Client: Which surface of the target does this nanobody cover?

Consultant: It covers a helix and the neighbouring strands and loops of the SpoVG protein from Brucesealvirus. All structures and binding outcomes here are computed, not measured.

Client: I number each chain sequentially, without an antibody scheme.

The target is: MNITSVRVGIIPNPKNSIVGMATIEIDKCLVLSSMKIVEGKNGLFVSMPSMKGKDKEGKDGYRDVFYFMDKSKIDKLNEVIIAEYIKKSGESMEPVSDGDIPF

The starting binder is: EVQLLESGGGEVQPGGSLRLSCAASGFTVSLATMSWYRQAPGKQREWVSTILLEGFILYAESVKGRFTISRDNAKNTLYLQMSSLRAEDTAVYYCAKLKRNKELTSGVSFWYWGQGTLVTVKP

This is the structural model for those sequences.
Amino acid sequence: MNITSVRVGIIPNPKNSIVGMATIEIDKCLVLSSMKIVEGKNGLFVSMPSMKGKDKEGKDGYRDVFYFMDKSKIDKLNEVIIAEYIKKSGESMEPVSDGDIPF
Amino acid sequence: EVQLLESGGGEVQPGGSLRLSCAASGFTVSLATMSWYRQAPGKQREWVSTILLEGFILYAESVKGRFTISRDNAKNTLYLQMSSLRAEDTAVYYCAKLKRNKELTSGVSFWYWGQGTLVTVKP
């Protein structure tokens, strides 16, 4: 599994702990989108997209839209996305506006 | 108030080594995401290396294996050890601290920046 592209959108005035959004391309054949870059208590991390789900009993919950079963792949994906966020945030002369976020 | 003071720049021959230091005040270095950036004359600022709050280390591809980022908690200081220096490493090097989201306002940098220290690799 090779990450063949990374795109990050920076939220310039975040209202909560979500500070950015990410999309990746894997093996030039799969696009994974709607990942969030989160400022947590222990620094930045990547959150997978989730959606509300209801079971047969009607109970509310959240589940990831997709997930990786291999922790080393999760760690690699997080590192690549966070590196791109850092790079974009420090190399730009101006913050990206909300209208420029591709996601 | 956040302050970042770089030192250790200078002239060096190709293949040489330098260690840059960044003395920090107003925050604890080990509790922040810290980076080195550089800007060569006539070029855009380029990311070099980052040490994350939890201690994970990231490098730009152009410096992997040659540069080492580290920090000393007791001295509240960030370091960049540079070795195998090349002419293309000539730049002003900046220490930077990532702002927390509560410190951001529209139109301002995401980073606190030091004043920079000049590294010149002579041909």

Each step alters the parent sequence, meaning the best design so far. Is Ser106→Asp expected to increase affinity?

Consultant: No, a decrease is expected. The backbone of this CDR3 serine hydrogen-bonds to target Asn13. The aspartate variant cannot be placed reliably, so its contacts offer no explanation.

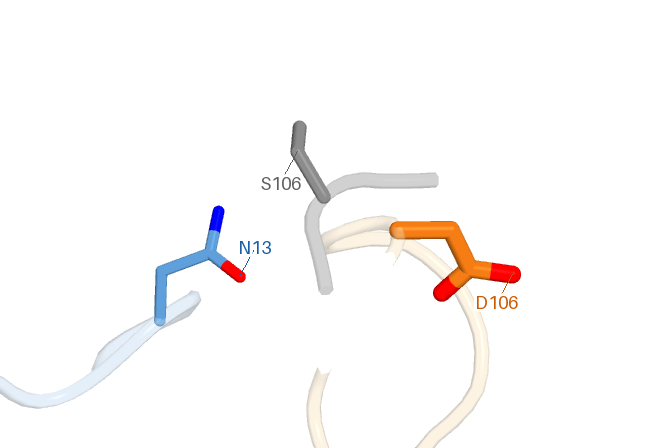
Ser106→Asp beside target Asn13, with the old side chain gray, the new one orange and the target blue. These views use one predicted model apiece and draw its polar contacts as dashes; the text counts only contacts that most of the models share.

Client: Does binding drop with Glu54→Asn?

Consultant: No, predicted binding climbs sharply, and this becomes the parent sequence. Either CDR2 residue only grazes target Asn42. Elsewhere, binder Arg100 gains a salt bridge to target Glu39, and binder Leu104 settles against target Pro14, so removing the negative charge may help indirectly.

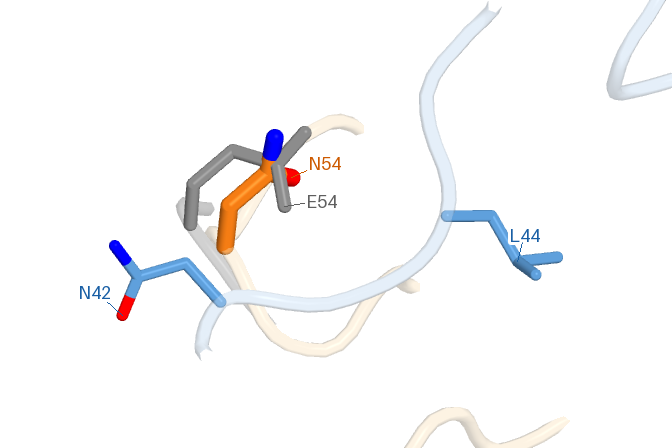
Glu54→Asn near target Asn42 and Leu44.

Client: Would Arg100→Gln be preferred over the parent sequence?

Consultant: No, the parent is predicted to bind far better. Neutral glutamine loses this CDR3 position's salt bridge and hardly reaches target Glu39, suggesting that positive charge suits this spot.

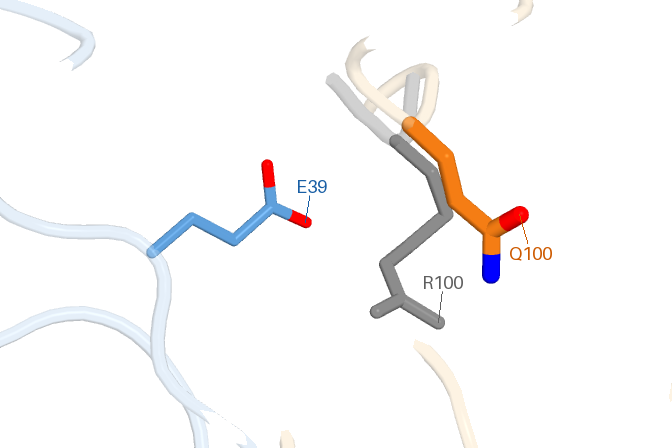
Arg100→Gln beside target Glu39.

Client: Should Thr50→Ile/Asn54→Tyr/Arg100→His raise affinity?

Consultant: No, a large decrease is expected. In the parent, these positions respectively touch target Ile86, skim Asn42 and pair with Glu39. The variant has no dependable bound structure, and no single mutation can take the blame.

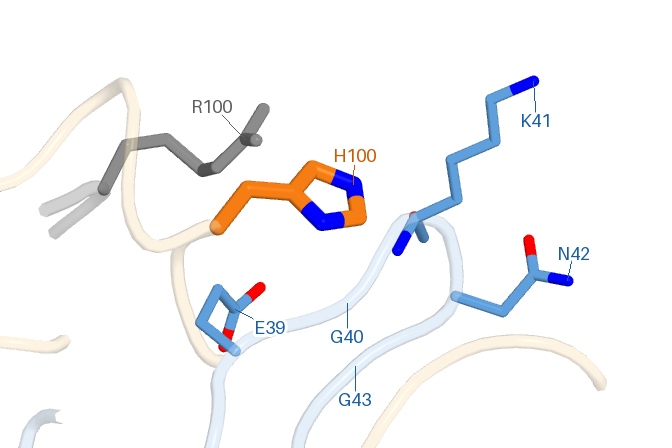
Arg100→His with target Glu39 through Gly43.

Client: Does Asn101→Val weaken binding?

Consultant: No, computed binding improves, and the mutation is kept. In CDR3, valine retains the contacts with target Pro14 and Glu39, including a hydrogen bond from its own backbone to Glu39. The bond to target Asn16's backbone disappears, as does binder Arg100's salt bridge, so the contacts do not explain the gain.

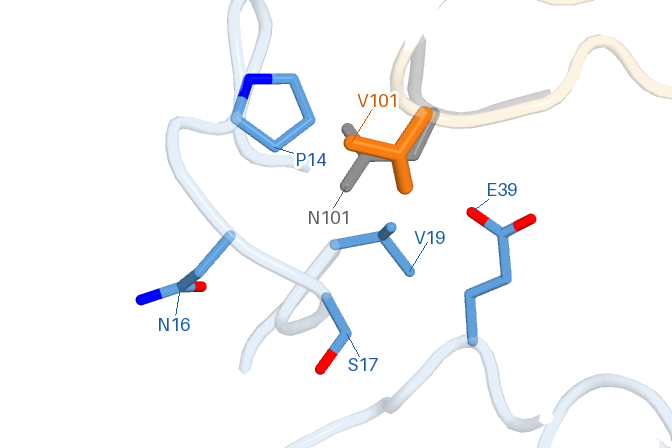
Asn101→Val among target Pro14, Asn16 and Glu39.

Client: Would Leu98→Met beat the parent sequence?

Consultant: No, neither is predicted to bind better, so leucine stays. Both CDR3 side chains rest on target Leu44. Flexible methionine also reaches target Tyr85, and binder Arg100's salt bridge returns, without evident benefit.

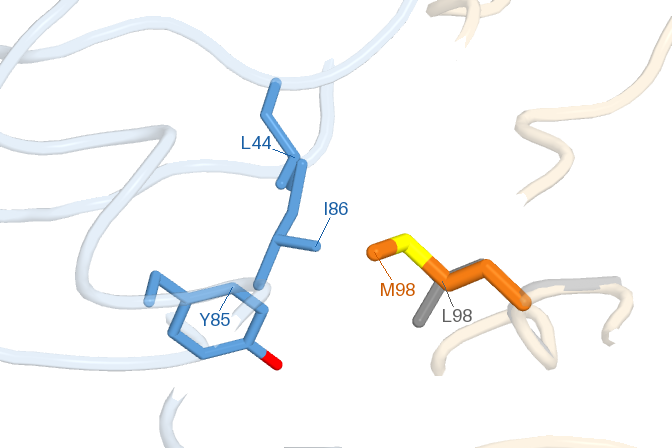
Leu98→Met near target Leu44, Tyr85 and Ile86.

Client: Is Thr50→Ser/Leu53→Phe/Gly107→Asp expected to strengthen binding?

Consultant: No, weaker binding is expected, although binder Arg100 regains its salt bridge. In CDR2, serine still meets target Ile86, while phenylalanine keeps target Asn42 but loses Gly43. CDR3 position 107 has no stable contact either way. The ring may fit the target loop poorly, but this step does not isolate it.

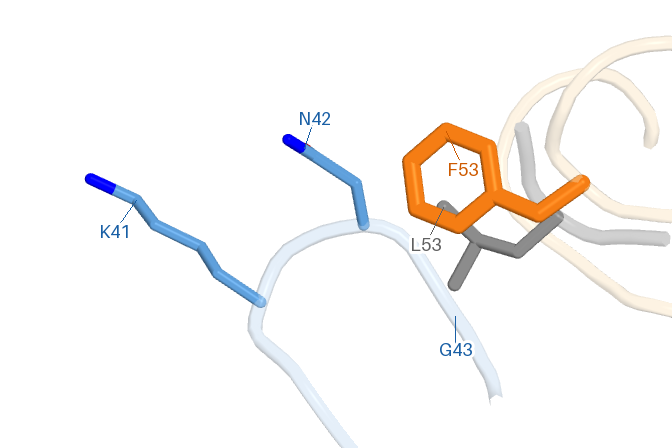
Leu53→Phe beside target Lys41, Asn42 and Gly43.

Client: Judge Leu58→Val: does binding drop?

Consultant: Yes, it drops in the prediction. This CDR2 leucine spans Glu79 and Ala83 on the target helix. Shorter valine reaches only Ala83, so length probably matters.

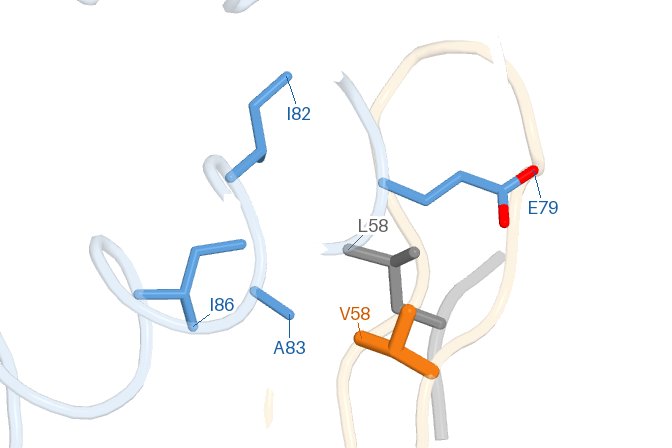
Leu58→Val facing target Glu79, Ile82, Ala83 and Ile86.

Client: Would Val101→Gln be the better choice?

Consultant: No, predicted binding is similar, and valine stays. Glutamine keeps valine's contacts, hydrogen-bonds to the backbones of target Pro14 and Asn16, and lies against Asn16 and Val19. Binder Arg100's salt bridge also returns. The cost of stripping water from polar groups may cancel these additions.

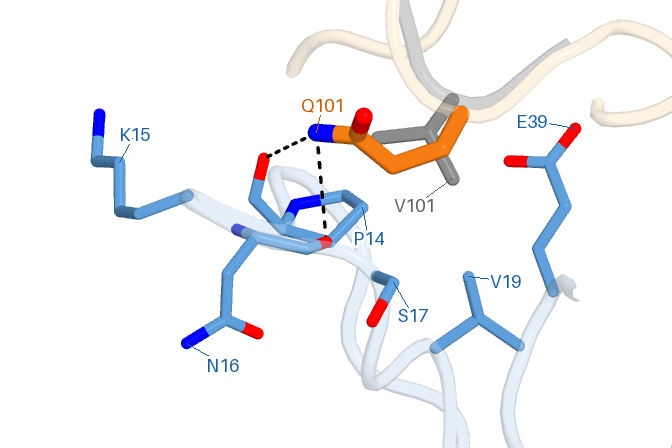
Val101→Gln among target Pro14, Asn16, Val19 and Glu39.

Client: Should Leu53→Pro/Arg100→Lys/Val101→Ala increase affinity?

Consultant: Yes, an increase is expected, and all three carry forward. Proline keeps the contacts with target Asn42 and Gly43. Lysine lies against target Glu39, which arginine only brushes in the parent. Alanine keeps the backbone hydrogen bond to Glu39 but gives up valine's packing there and on target Pro14. Binder Leu52 also loses target Ile82. Proline may stiffen CDR2, but the credit belongs to the combination.

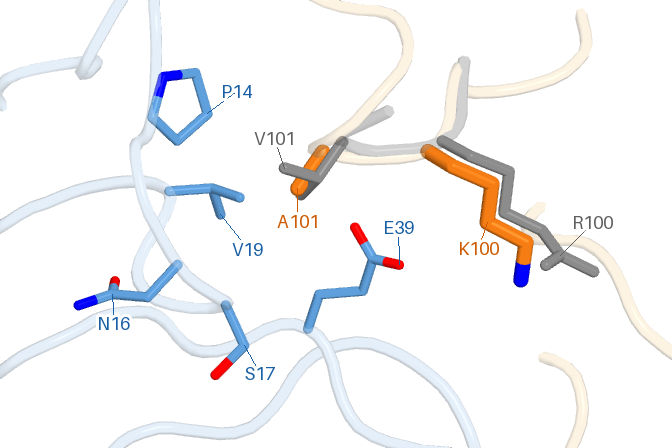
Val101→Ala and Arg100→Lys near target Pro14, Asn16 and Glu39.

Client: Does binding fall with Leu52→Tyr/Leu98→Asn/Ser109→Gly?

Consultant: Yes, predicted binding falls steeply. In the parent, both leucines touch target Leu44, the one at 98 also meets target Tyr85, and the serine skims target Met93. The variant finds no convincing placement. Disrupting a hydrophobic patch shared by CDR2 and CDR3 is one possible cause.

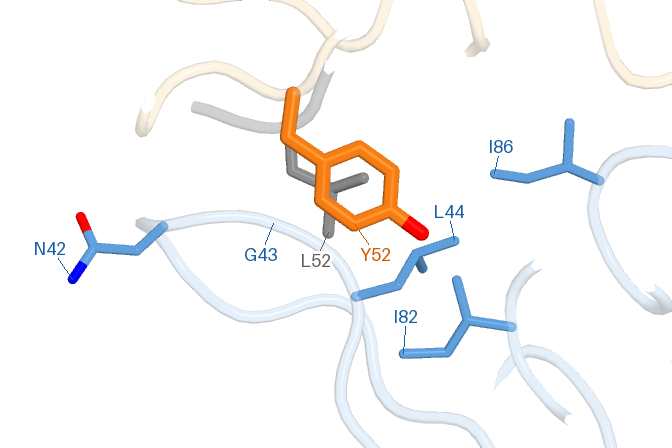
Leu52→Tyr near target Leu44, Ile82 and Ile86.

Client: Would Lys100→Arg be preferred?

Consultant: No, neither has a predicted edge, so lysine stays. Arginine makes less contact with target Glu39, which suggests that their shared charge matters more than exact fit.

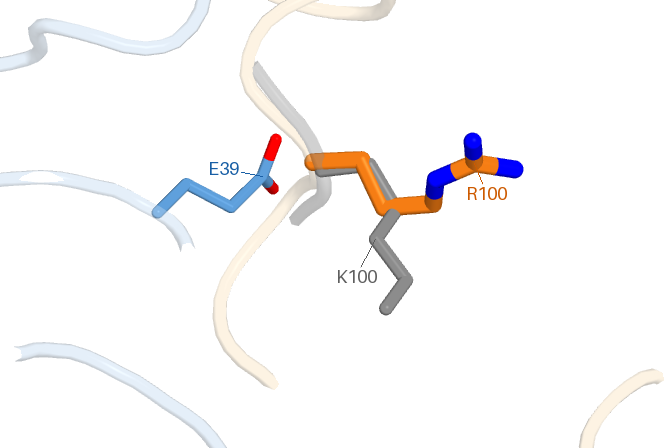
Lys100→Arg beside target Glu39.

Client: Is Thr50→Leu expected to improve affinity?

Consultant: No, a large loss is expected. Threonine sits against target Ile86, and leucine adds Ala83. However, two framework hydrogen bonds vanish: binder Arg45 to target Gly90's backbone, and binder Trp47's backbone to target Glu91. The extra bulk plausibly nudges the helix away from the framework.

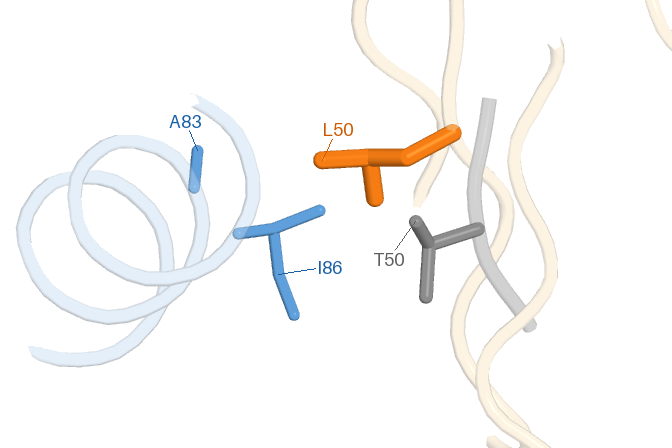
Thr50→Leu facing target Ala83 and Ile86.

Client: Does Gly107→Val reduce binding?

Consultant: No, modelled binding holds steady, and glycine stays. Glycine skims target Pro95, while valine skims target Pro12 and Ile101, so this CDR3 position appears peripheral.

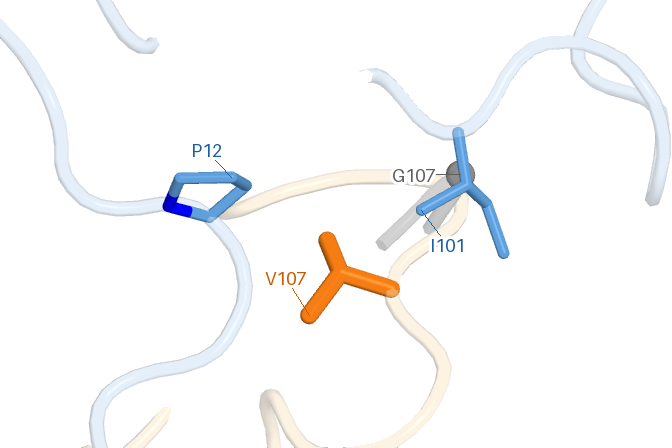
Gly107→Val near target Pro12 and Ile101, with the old binder laid onto the new pose.

Client: Would Ser35→Gly/Leu104→Trp/Ser109→Thr be favored over the parent sequence?

Consultant: No, the parent is predicted to bind better. In CDR3, tryptophan extends leucine's contact with target Pro14 to Ile10, Ile11, Pro12 and Val19, but binder Phe110 loses target Pro12. Binder positions 35, in CDR1, and 109 lose faint contacts with target Ile86 and Met93, respectively. The two rings may compete for space, though the mutations' effects cannot be separated.

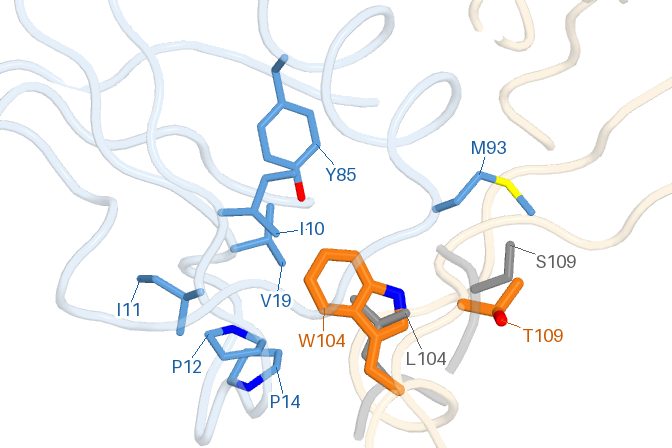
Leu104→Trp and Ser109→Thr with target Ile10, Pro12, Pro14 and Met93.

Client: Should Pro53→Tyr raise affinity?

Consultant: No, a decrease is expected. Both residues lie against target Asn42 and Gly43, and binder Leu52 even regains target Ile82. The contacts leave the loss unexplained, though proline may better support CDR2's shape.

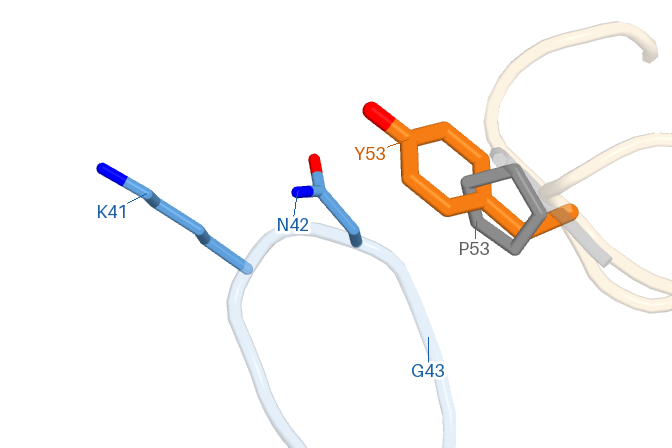
Pro53→Tyr beside target Lys41, Asn42 and Gly43.

Client: Judge Ser106→Met: does binding drop?

Consultant: No, it holds steady in the prediction, so serine stays. Methionine turns light touches on target Pro12 and Asn13 into fuller packing, which apparently adds little at this loop.

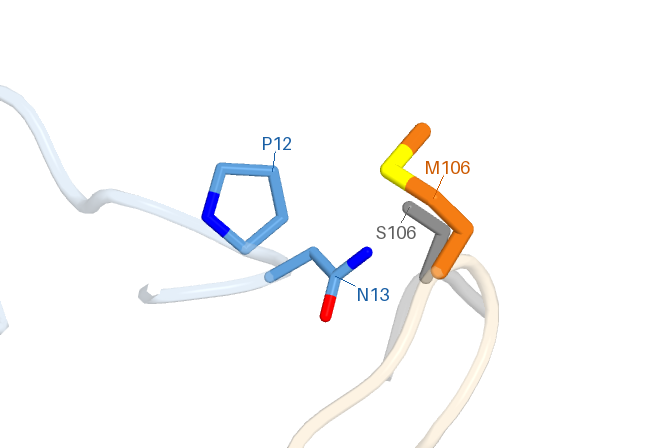
Ser106→Met beside target Pro12 and Asn13.

Client: Would Pro53→Leu/Leu58→Pro/Leu98→Ile engage the target better?

Consultant: No, the parent sequence has better computed binding. Binder position 53 loses target Gly43, position 58 loses target Glu79 and Ile82, and position 98 loosens from target Leu44 and Tyr85. Together these losses seem to outweigh binder Leu52's added contacts with target Ile82 and Ile86.

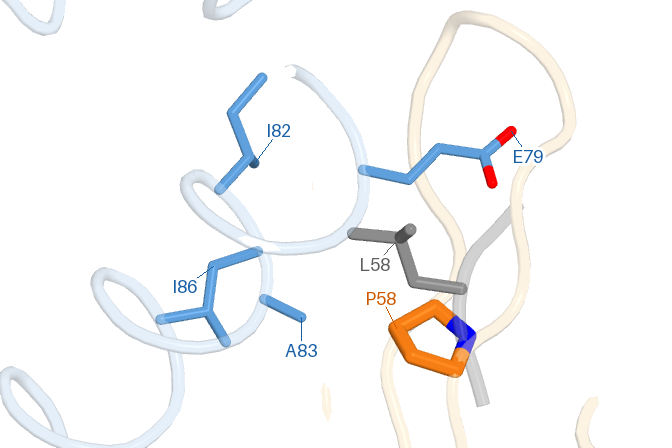
Leu58→Pro facing target Glu79, Ile82, Ala83 and Ile86.

Client: Which design ranks highest overall?

Consultant: The one carrying Leu53→Pro/Glu54→Asn/Arg100→Lys/Asn101→Ala. It is predicted to bind far better than the start, with a confidently modelled interface.

Its sequence is: EVQLLESGGGEVQPGGSLRLSCAASGFTVSLATMSWYRQAPGKQREWVSTILPNGFILYAESVKGRFTISRDNAKNTLYLQMSSLRAEDTAVYYCAKLKKAKELTSGVSFWYWGQGTLVTVKP

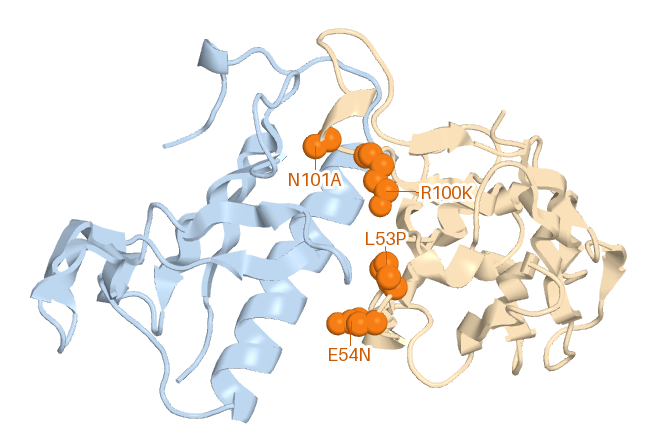
The whole final complex, with the target pale blue, the binder pale orange and side chains that differ from the start as orange spheres.

Client: What does this target want from a binder?

Consultant: The predictions favor covering the target helix with binder Tyr37, Arg45, Trp47, Phe110, Trp111 and Trp113, a largely aromatic surface that no step varies. Beside it, they favor compact threonine at binder position 50, leucine's reach at 58 and, more tentatively, aliphatic side chains at 52 and 98 against target Leu44.

Near target Glu39 and the following loop, they favor asparagine over glutamate at binder position 54 and lysine or arginine at 100. Proline at 53 and alanine at 101 do well in combination with that lysine, and position 101 keeps its backbone bond to target Glu39 with every side chain tried.

They argue against extra bulk at binder position 50, aromatic rings at 53, losing the charge at 100 and aspartate at 106. Added contact alone brings no reliable predicted gain, especially when existing contacts are lost in exchange.